Designing a minibinder against an MqsA family antitoxin

The target is the type II toxin-antitoxin system MqsA family antitoxin from Oceanispirochaeta crateris.

Target sequence: MQGVIMLKDQCPICGGDLIRETRKFTSNYKDQEYSYDQIGDWCDECDESFFGPEDLKVSKKERTDKKREIDHLLRTEEIKQFRSKMKLSQKDASILFGGGPMAFSKYERGEQSQSRSTDILMKLLLNNTISLDDIKKVDCV

Starting binder sequence: MKSREELRAILYEFFLYFYETRTEDEIIDALYRMIKREEPENADAAIEIVKEIFKEVEEEEEQ

The predicted pose of the binder on its target:
Amino acid sequence: MQGVIMLKDQCPICGGDLIRETRKFTSNYKDQEYSYDQIGDWCDECDESFFGPEDLKVSKKERTDKKREIDHLLRTEEIKQFRSKMKLSQKDASILFGGGPMAFSKYERGEQSQSRSTDILMKLLLNNTISLDDIKKVDCV
Amino acid sequence: MKSREELRAILYEFFLYFYETRTEDEIIDALYRMIKREEPENADAAIEIVKEIFKEVEEEEEQ
């Protein structure tokens, strides 16, 4: 439960002052850089920064969407638009596409990215290559 | 002075600040520098411990 040492006023690496604020942070995914706004404790003396569990919760959706851009997956707002077009609740979409009853809630909160196969199905539905009826036909055996 | 198990517990606590947003090499470098400053005789051991923690956390994330 209490798995993270509480930071004091000083950087544990160099002893410099920590400043708590939101700054741009650059991270890597699949050897590609992405940047996002991150609340945390920052040390200007050694350039290290520290993000606790609550800090990471704040940034999780943005970080997931940046990774989705790199993976060529639909982002949070595009997934929401998909459900609106299909007139599906999060629950009904989760049932239809699988992944468990909370799948689309997790996708839209950025807690988990959709699989590539789920993403391709959404794209095919969005561009009218297939319809929901086509999916229901193969699902209903 | 500190046992390997005590050192591992300390490193794990600080590892959590970095894991979501850094590469393994970045984590090793940061935690090495932390231990080098505080307990320089344990800094080389810290490298191996951080590699072990990273492997265990990666395996847990895959499940």

All structures and outcomes here come from computational prediction, not from measurement.

1. The first variant makes the binder swaps Phe14Tyr, Leu16Val and Phe18Trp, and its predicted affinity is far lower than that of its parent sequence, the starting design. The original residues, all on helix 1, rest against the target: Phe14 on Ile5 and Pro12, Leu16 on Val4, and Phe18 on Phe50. Larger rings may crowd this nonpolar surface, but the variant cannot be placed reliably enough to tell.

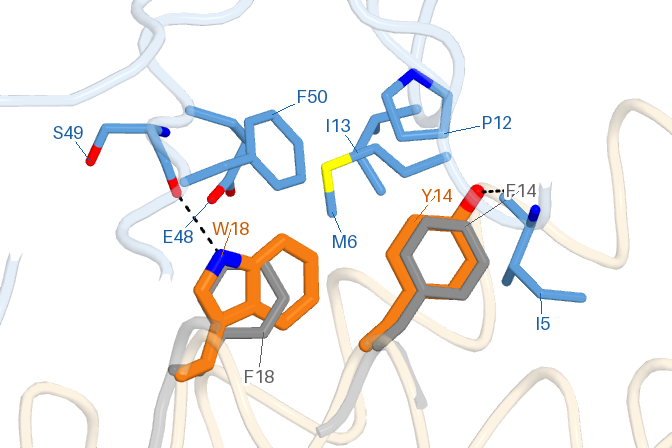
Phe18Trp and Phe14Tyr near target Ile5, Pro12 and Phe50, with old side chains gray, new ones orange and target residues blue. Each close-up shows one of several predicted models, with close polar atoms joined by dashes; some don't hold up in repeat predictions, and the text doesn't count them.

2. Leu16Gly, Tyr17Arg and Arg37Asn give a much poorer predicted binder. In the parent sequence, Tyr17 lies against target Val4, Leu7, Phe50, Phe51 and Gly52 and hydrogen bonds to the backbone of target Ile5, while Arg37 touches target Cys14. No dependable complex emerges. Charged arginine probably suits the greasy patch badly, and glycine may loosen the helix.

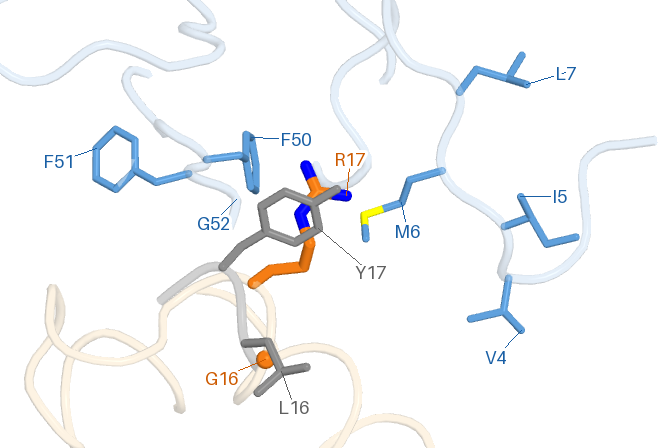
Tyr17Arg and Leu16Gly beside target Val4, Ile5, Leu7, Phe50 and Phe51.

3. With Tyr12Leu, Phe14Tyr and Glu39Phe, predicted affinity is lower. The new Tyr14 keeps target Pro12 but loses Ile5, and binder Arg33 gains packing against target Glu48. Binder positions 12 and 39 have no lasting target contact before or after, though either swap could act indirectly.

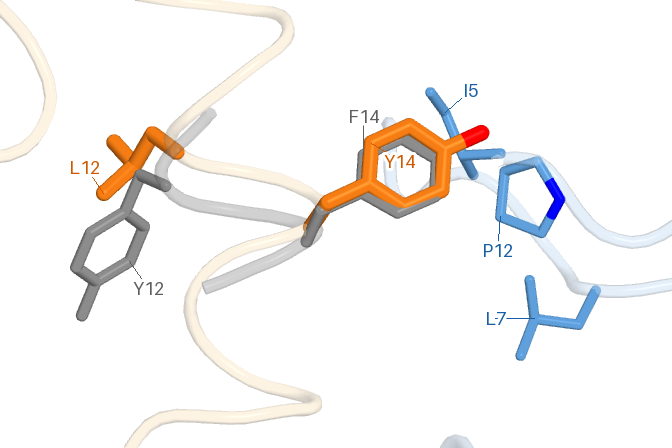
Phe14Tyr and Tyr12Leu with target Ile5, Leu7 and Pro12.

4. Combining Tyr17Phe, Arg33Gln and Met34Ala lowers predicted affinity sharply. On the parent's helix 2, Arg33 touches target Ile13 and forms a salt bridge with target Glu48, while Met34 covers target Pro12 and Ile13. The swaps remove a hydroxyl, a charge and nonpolar bulk together, and the variant's placement is too uncertain to separate their effects.

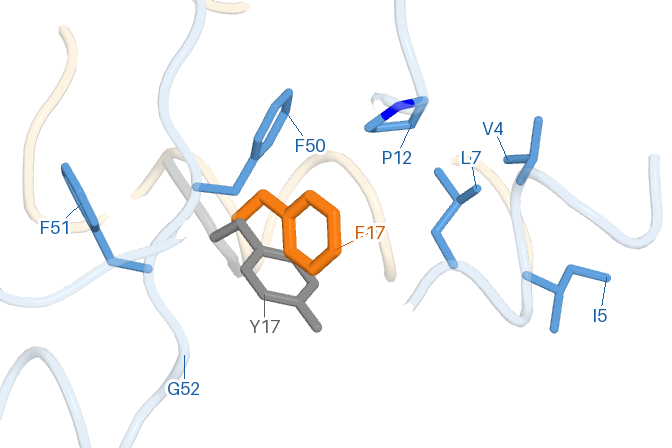
Tyr17Phe among target Val4, Ile5, Leu7, Phe50 and Phe51.

5. Tyr17Phe paired with Glu26Pro is a far poorer predicted binder. Again, no trustworthy arrangement is found. Phenylalanine lacks the hydroxyl that can bond to the backbone of target Ile5. Binder Glu26 only grazes target Asn28, but proline could disturb helix 2, so either swap may be responsible.

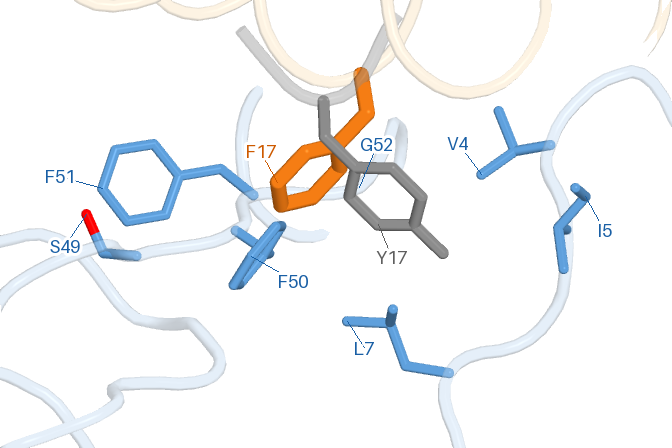
Tyr17Phe, laid onto the earlier design's pose, near target Ile5, Leu7 and Phe50.

6. Glu13Lys, Phe14His and Glu26Ile together lower predicted affinity. Binder Glu13 lies against target Gly3 and Ile5, whereas Lys13 finds no stable partner, and neither does Ile26. The more polar His14 holds only target Pro12. Losing cover over target Ile5 may outweigh new hydrogen bonds from binder Tyr17 and Arg37 to the target backbone at Phe51 and Ile13.

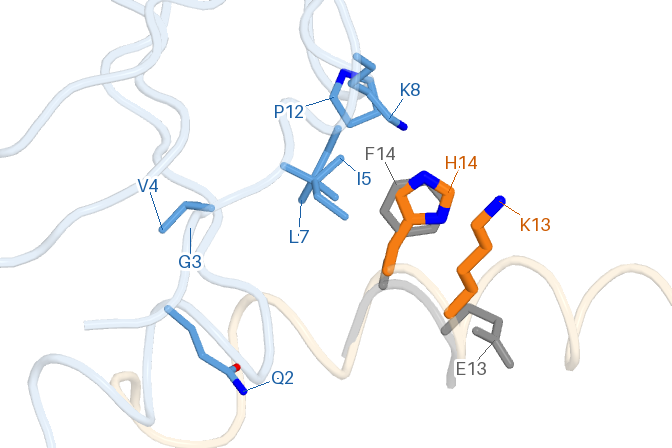
Phe14His and Glu13Lys near target Gly3, Ile5 and Pro12.

7. For Phe14Gln with Phe18Tyr, predicted affinity is far lower. Both swaps add polarity where the parent's rings meet nonpolar target residues, Ile5, Pro12 and Phe50. Burying unpaired polar groups is costly, a plausible explanation, although the variant's own contacts cannot be established.

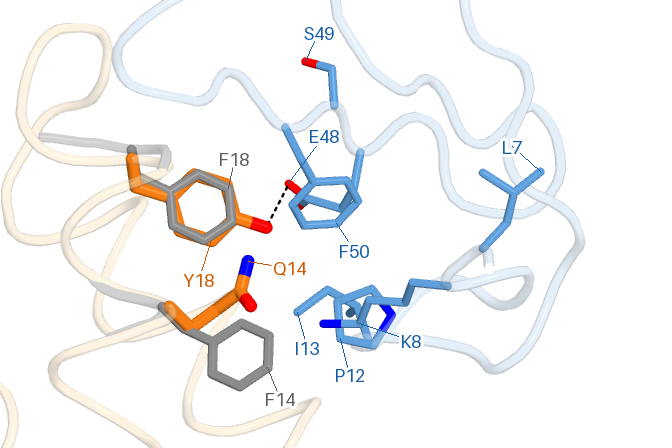
Phe18Tyr and Phe14Gln with target Pro12, Ile13 and Phe50.

8. Glu13Gln and Phe14Tyr make a better predicted binder, which becomes the parent sequence. Gln13 keeps target Ile5, though not Gly3, and Tyr14 reaches both target Ile5 and Pro12, unlike in variant 3. Removing a charge beside a nonpolar residue may help, but neither swap can be credited alone.

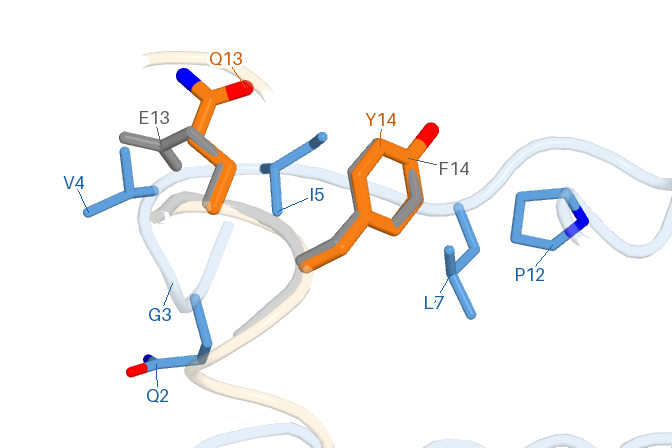
Phe14Tyr and Glu13Gln beside target Gly3, Ile5 and Pro12.

9. On this new parent, Gln13Asp, Tyr17Ile and Glu26Asp give far lower predicted affinity. Neither aspartate holds the target, and Ile17 retains only target Phe50, losing the backbone hydrogen bond and the rest of tyrosine's packing. The shorter side chain apparently cannot span the site. A salt bridge from binder Glu20 to target Arg63 appears but does not compensate.

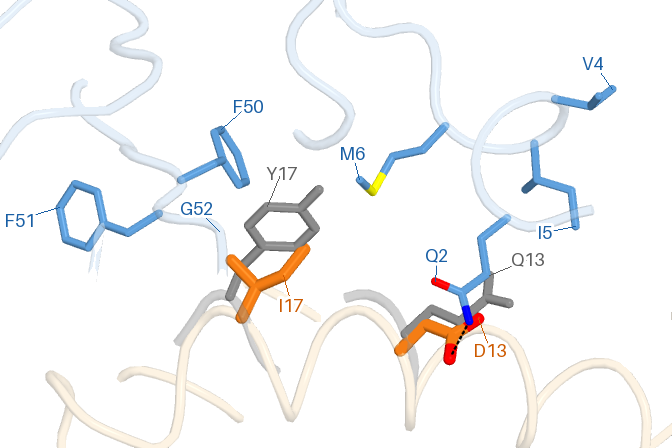
Tyr17Ile and Gln13Asp near target Ile5, Phe50, Phe51 and Gly52.

10. The variant with Leu16Gly, Ile47Val and Lys55Arg is a much poorer predicted binder. Leu16 only brushes target Phe51, Gly16 is similarly marginal, and the two helix 3 positions have no regular target contact. Yet the binder shifts, gaining backbone hydrogen bonds to target Phe51 and Gly52, while its Tyr14 leaves target Pro12 and its Tyr17 leaves target Leu7 and Phe50. Flexible glycine may unsettle helix 1.

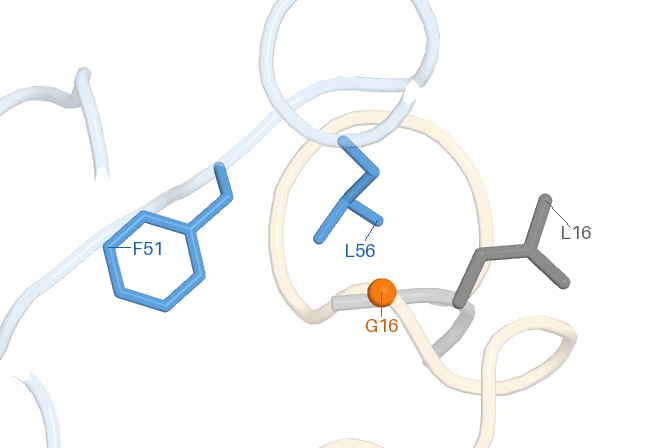
Leu16Gly, with the old binder laid onto the new pose, near target Phe51 and Leu56.

11. Gln13Trp and Tyr14Ile send predicted affinity far lower. Trp13 adds target Leu7 to its Ile5 contact and binder Phe18 gains target Ile13, but Ile14 loses target Ile5 and keeps just Pro12. Added contacts do not guarantee improvement: the missing ring, or tryptophan's bulk, may matter more.

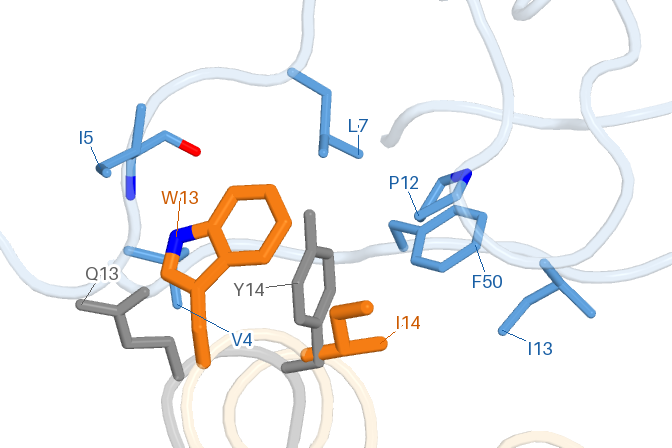
Gln13Trp and Tyr14Ile with target Ile5, Leu7 and Pro12.

12. With Leu16Gln, Glu26Gln and Glu62Ala, predicted affinity is higher, and all three swaps pass into the parent sequence. Binder positions 16 and 26 still only skim target Phe51 and Asn28, respectively, and position 62 remains out of steady contact. The contacts do not explain the gain, though reduced negative charge might contribute.

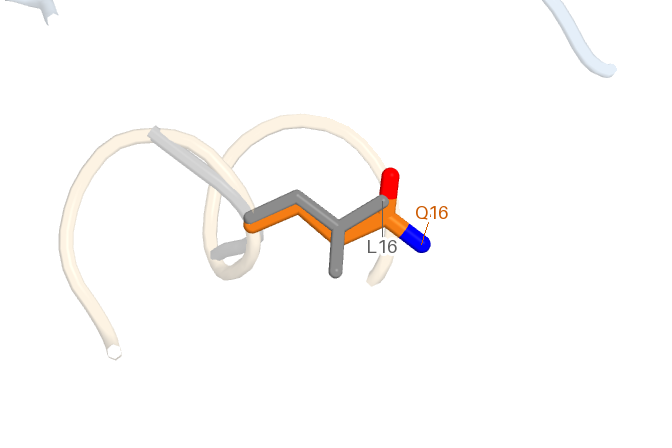
Leu16Gln, with no target residue close enough to draw.

13. Ile28Val and Glu39Phe leave predicted affinity about the same, so the parent sequence stays. Neither binder position, one in helix 2 and one in a loop, consistently touches the target before or after.

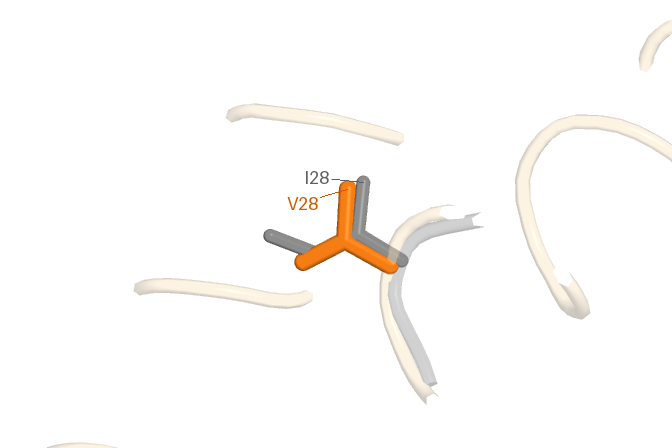
Ile28Val, with no target residue near enough to show.

14. Gln16Val, Glu38Met and Asn42Asp produce a far poorer predicted binder. None of the new residues holds the target, but binder Tyr14 trades target Ile5 for Phe50, and binder Tyr17 loses both its hydrogen bond to target Ile5 and its Phe50 packing. Valine, like glycine, is a weak helix former and may displace its neighbors.

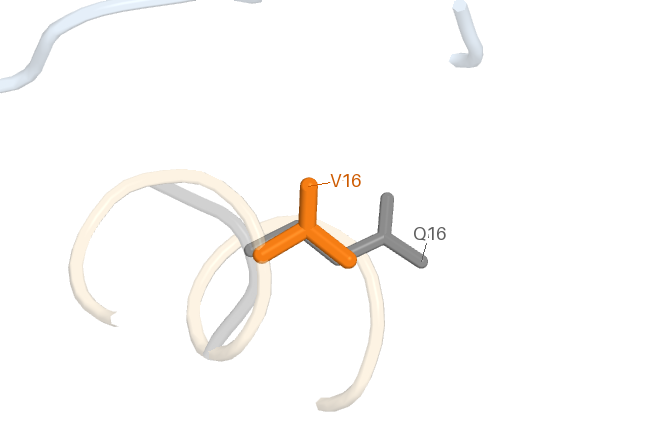
Gln16Val, with no target residue within drawing distance.

15. After Tyr14Leu and Glu20Phe, predicted affinity is lower. In the binder loop, Phe20 keeps the contact with target Leu56 and adds Met1. Leu14 holds target Pro12 but loses Ile5, as isoleucine does, suggesting that these aliphatic side chains are too short to bridge the pair.

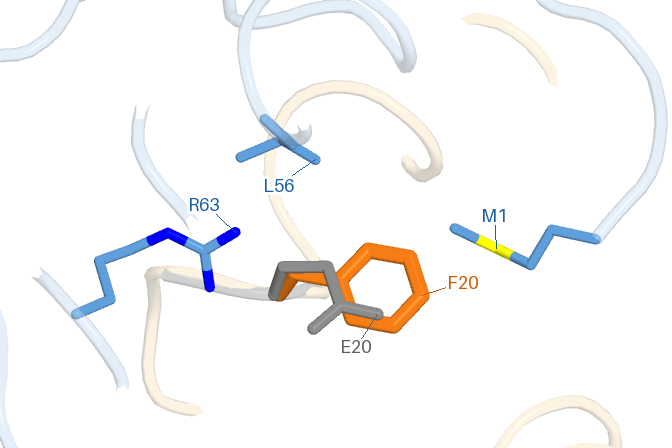
Glu20Phe near target Met1, Leu56 and Arg63.

16. Met34Phe with Arg37His is a poorer predicted binder. Phe34 preserves methionine's contacts with target Pro12 and Ile13, but His37 only grazes the loop where arginine rests on target Cys14. Shorter reach at 37 or a stiffer side chain at 34 could be the cause.

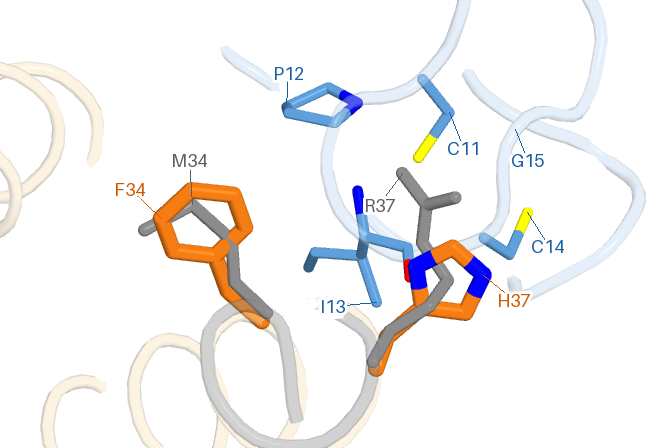
Arg37His and Met34Phe beside target Pro12, Ile13 and Cys14.

17. Swapping in Gln16Glu and Glu20Arg lowers predicted affinity. Glu16 gains target Met1 and Val4, and Arg20 keeps target Leu56, so packing does not explain the loss. Arginine may be repelled by target Arg63, which pairs with binder Glu20 in the starting design.

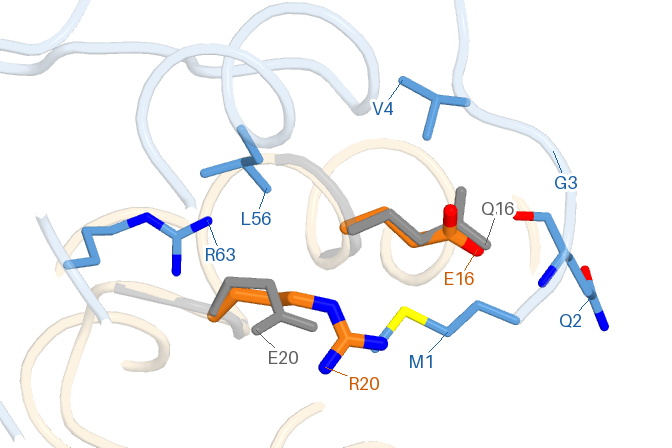
Gln16Glu and Glu20Arg with target Met1, Val4, Leu56 and Arg63.

18. Glu20Tyr, Arg22Trp and Arg37Thr yield a much poorer predicted binder. The parent's loop residue Arg22 lies on target Phe25, forms a salt bridge with target Glu48, and hydrogen bonds to the backbone and side chain of target Ser49. Tryptophan is unlikely to reproduce that network, but with three swaps and no reliable placement, the cause stays uncertain.

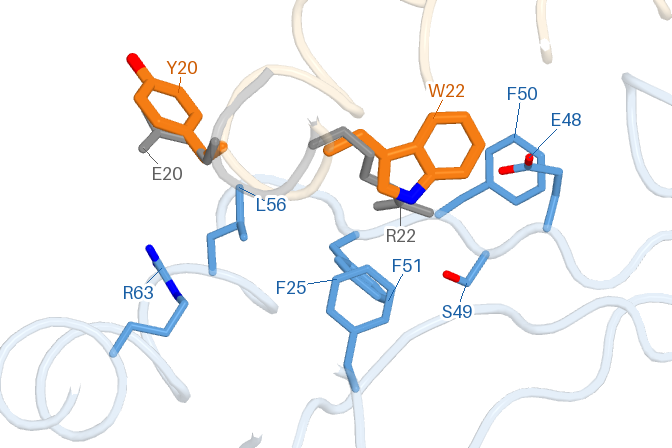
Arg22Trp and Glu20Tyr, laid onto the earlier design's pose, near target Phe25, Glu48, Ser49 and Leu56.

The best design is variant 12, a far better predicted binder than the start. It carries Glu13Gln, Phe14Tyr, Leu16Gln, Glu26Gln and Glu62Ala.

Final binder sequence: MKSREELRAILYQYFQYFYETRTEDQIIDALYRMIKREEPENADAAIEIVKEIFKEVEEEEAQ

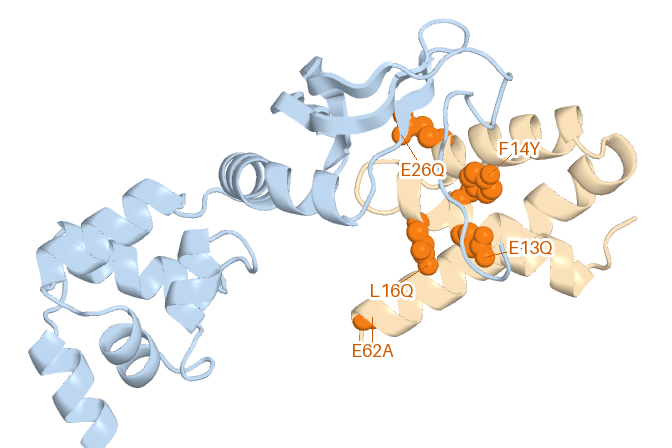
The whole final complex, with the target pale blue, the binder pale orange and side chains that differ from the start as orange spheres.

Against this target, the predictions favor an aromatic face on binder helix 1. Tyr17 covers target Leu7, Phe50, Phe51 and Gly52 and bonds to the Ile5 backbone, Tyr14 bridges target Ile5 and Pro12, and Phe18 meets target Phe50. Neutral glutamine suits the rim at binder positions 13, 16 and 26, with Gln13 bonding to the backbone of target Gly3 in the final model.

In the binder loop, the favored design keeps Glu20 against target Leu56, Thr21 against target Phe25 and Phe51 with a backbone hydrogen bond to Ser27, and positively charged Arg22 at target Glu48 and Ser49. On helix 2, the long, flexible Arg33, Met34 and Arg37 cover target Pro12 to Cys14, and Arg33 also pairs with target Glu48.

Since every variant combines swaps, preferences at single positions remain inferences. With that caution, the predictions argue against replacing binder Tyr17, Phe18 or Arg22, using a smaller side chain at 14, placing glycine or valine at 16, or shortening the contact residues of helix 2.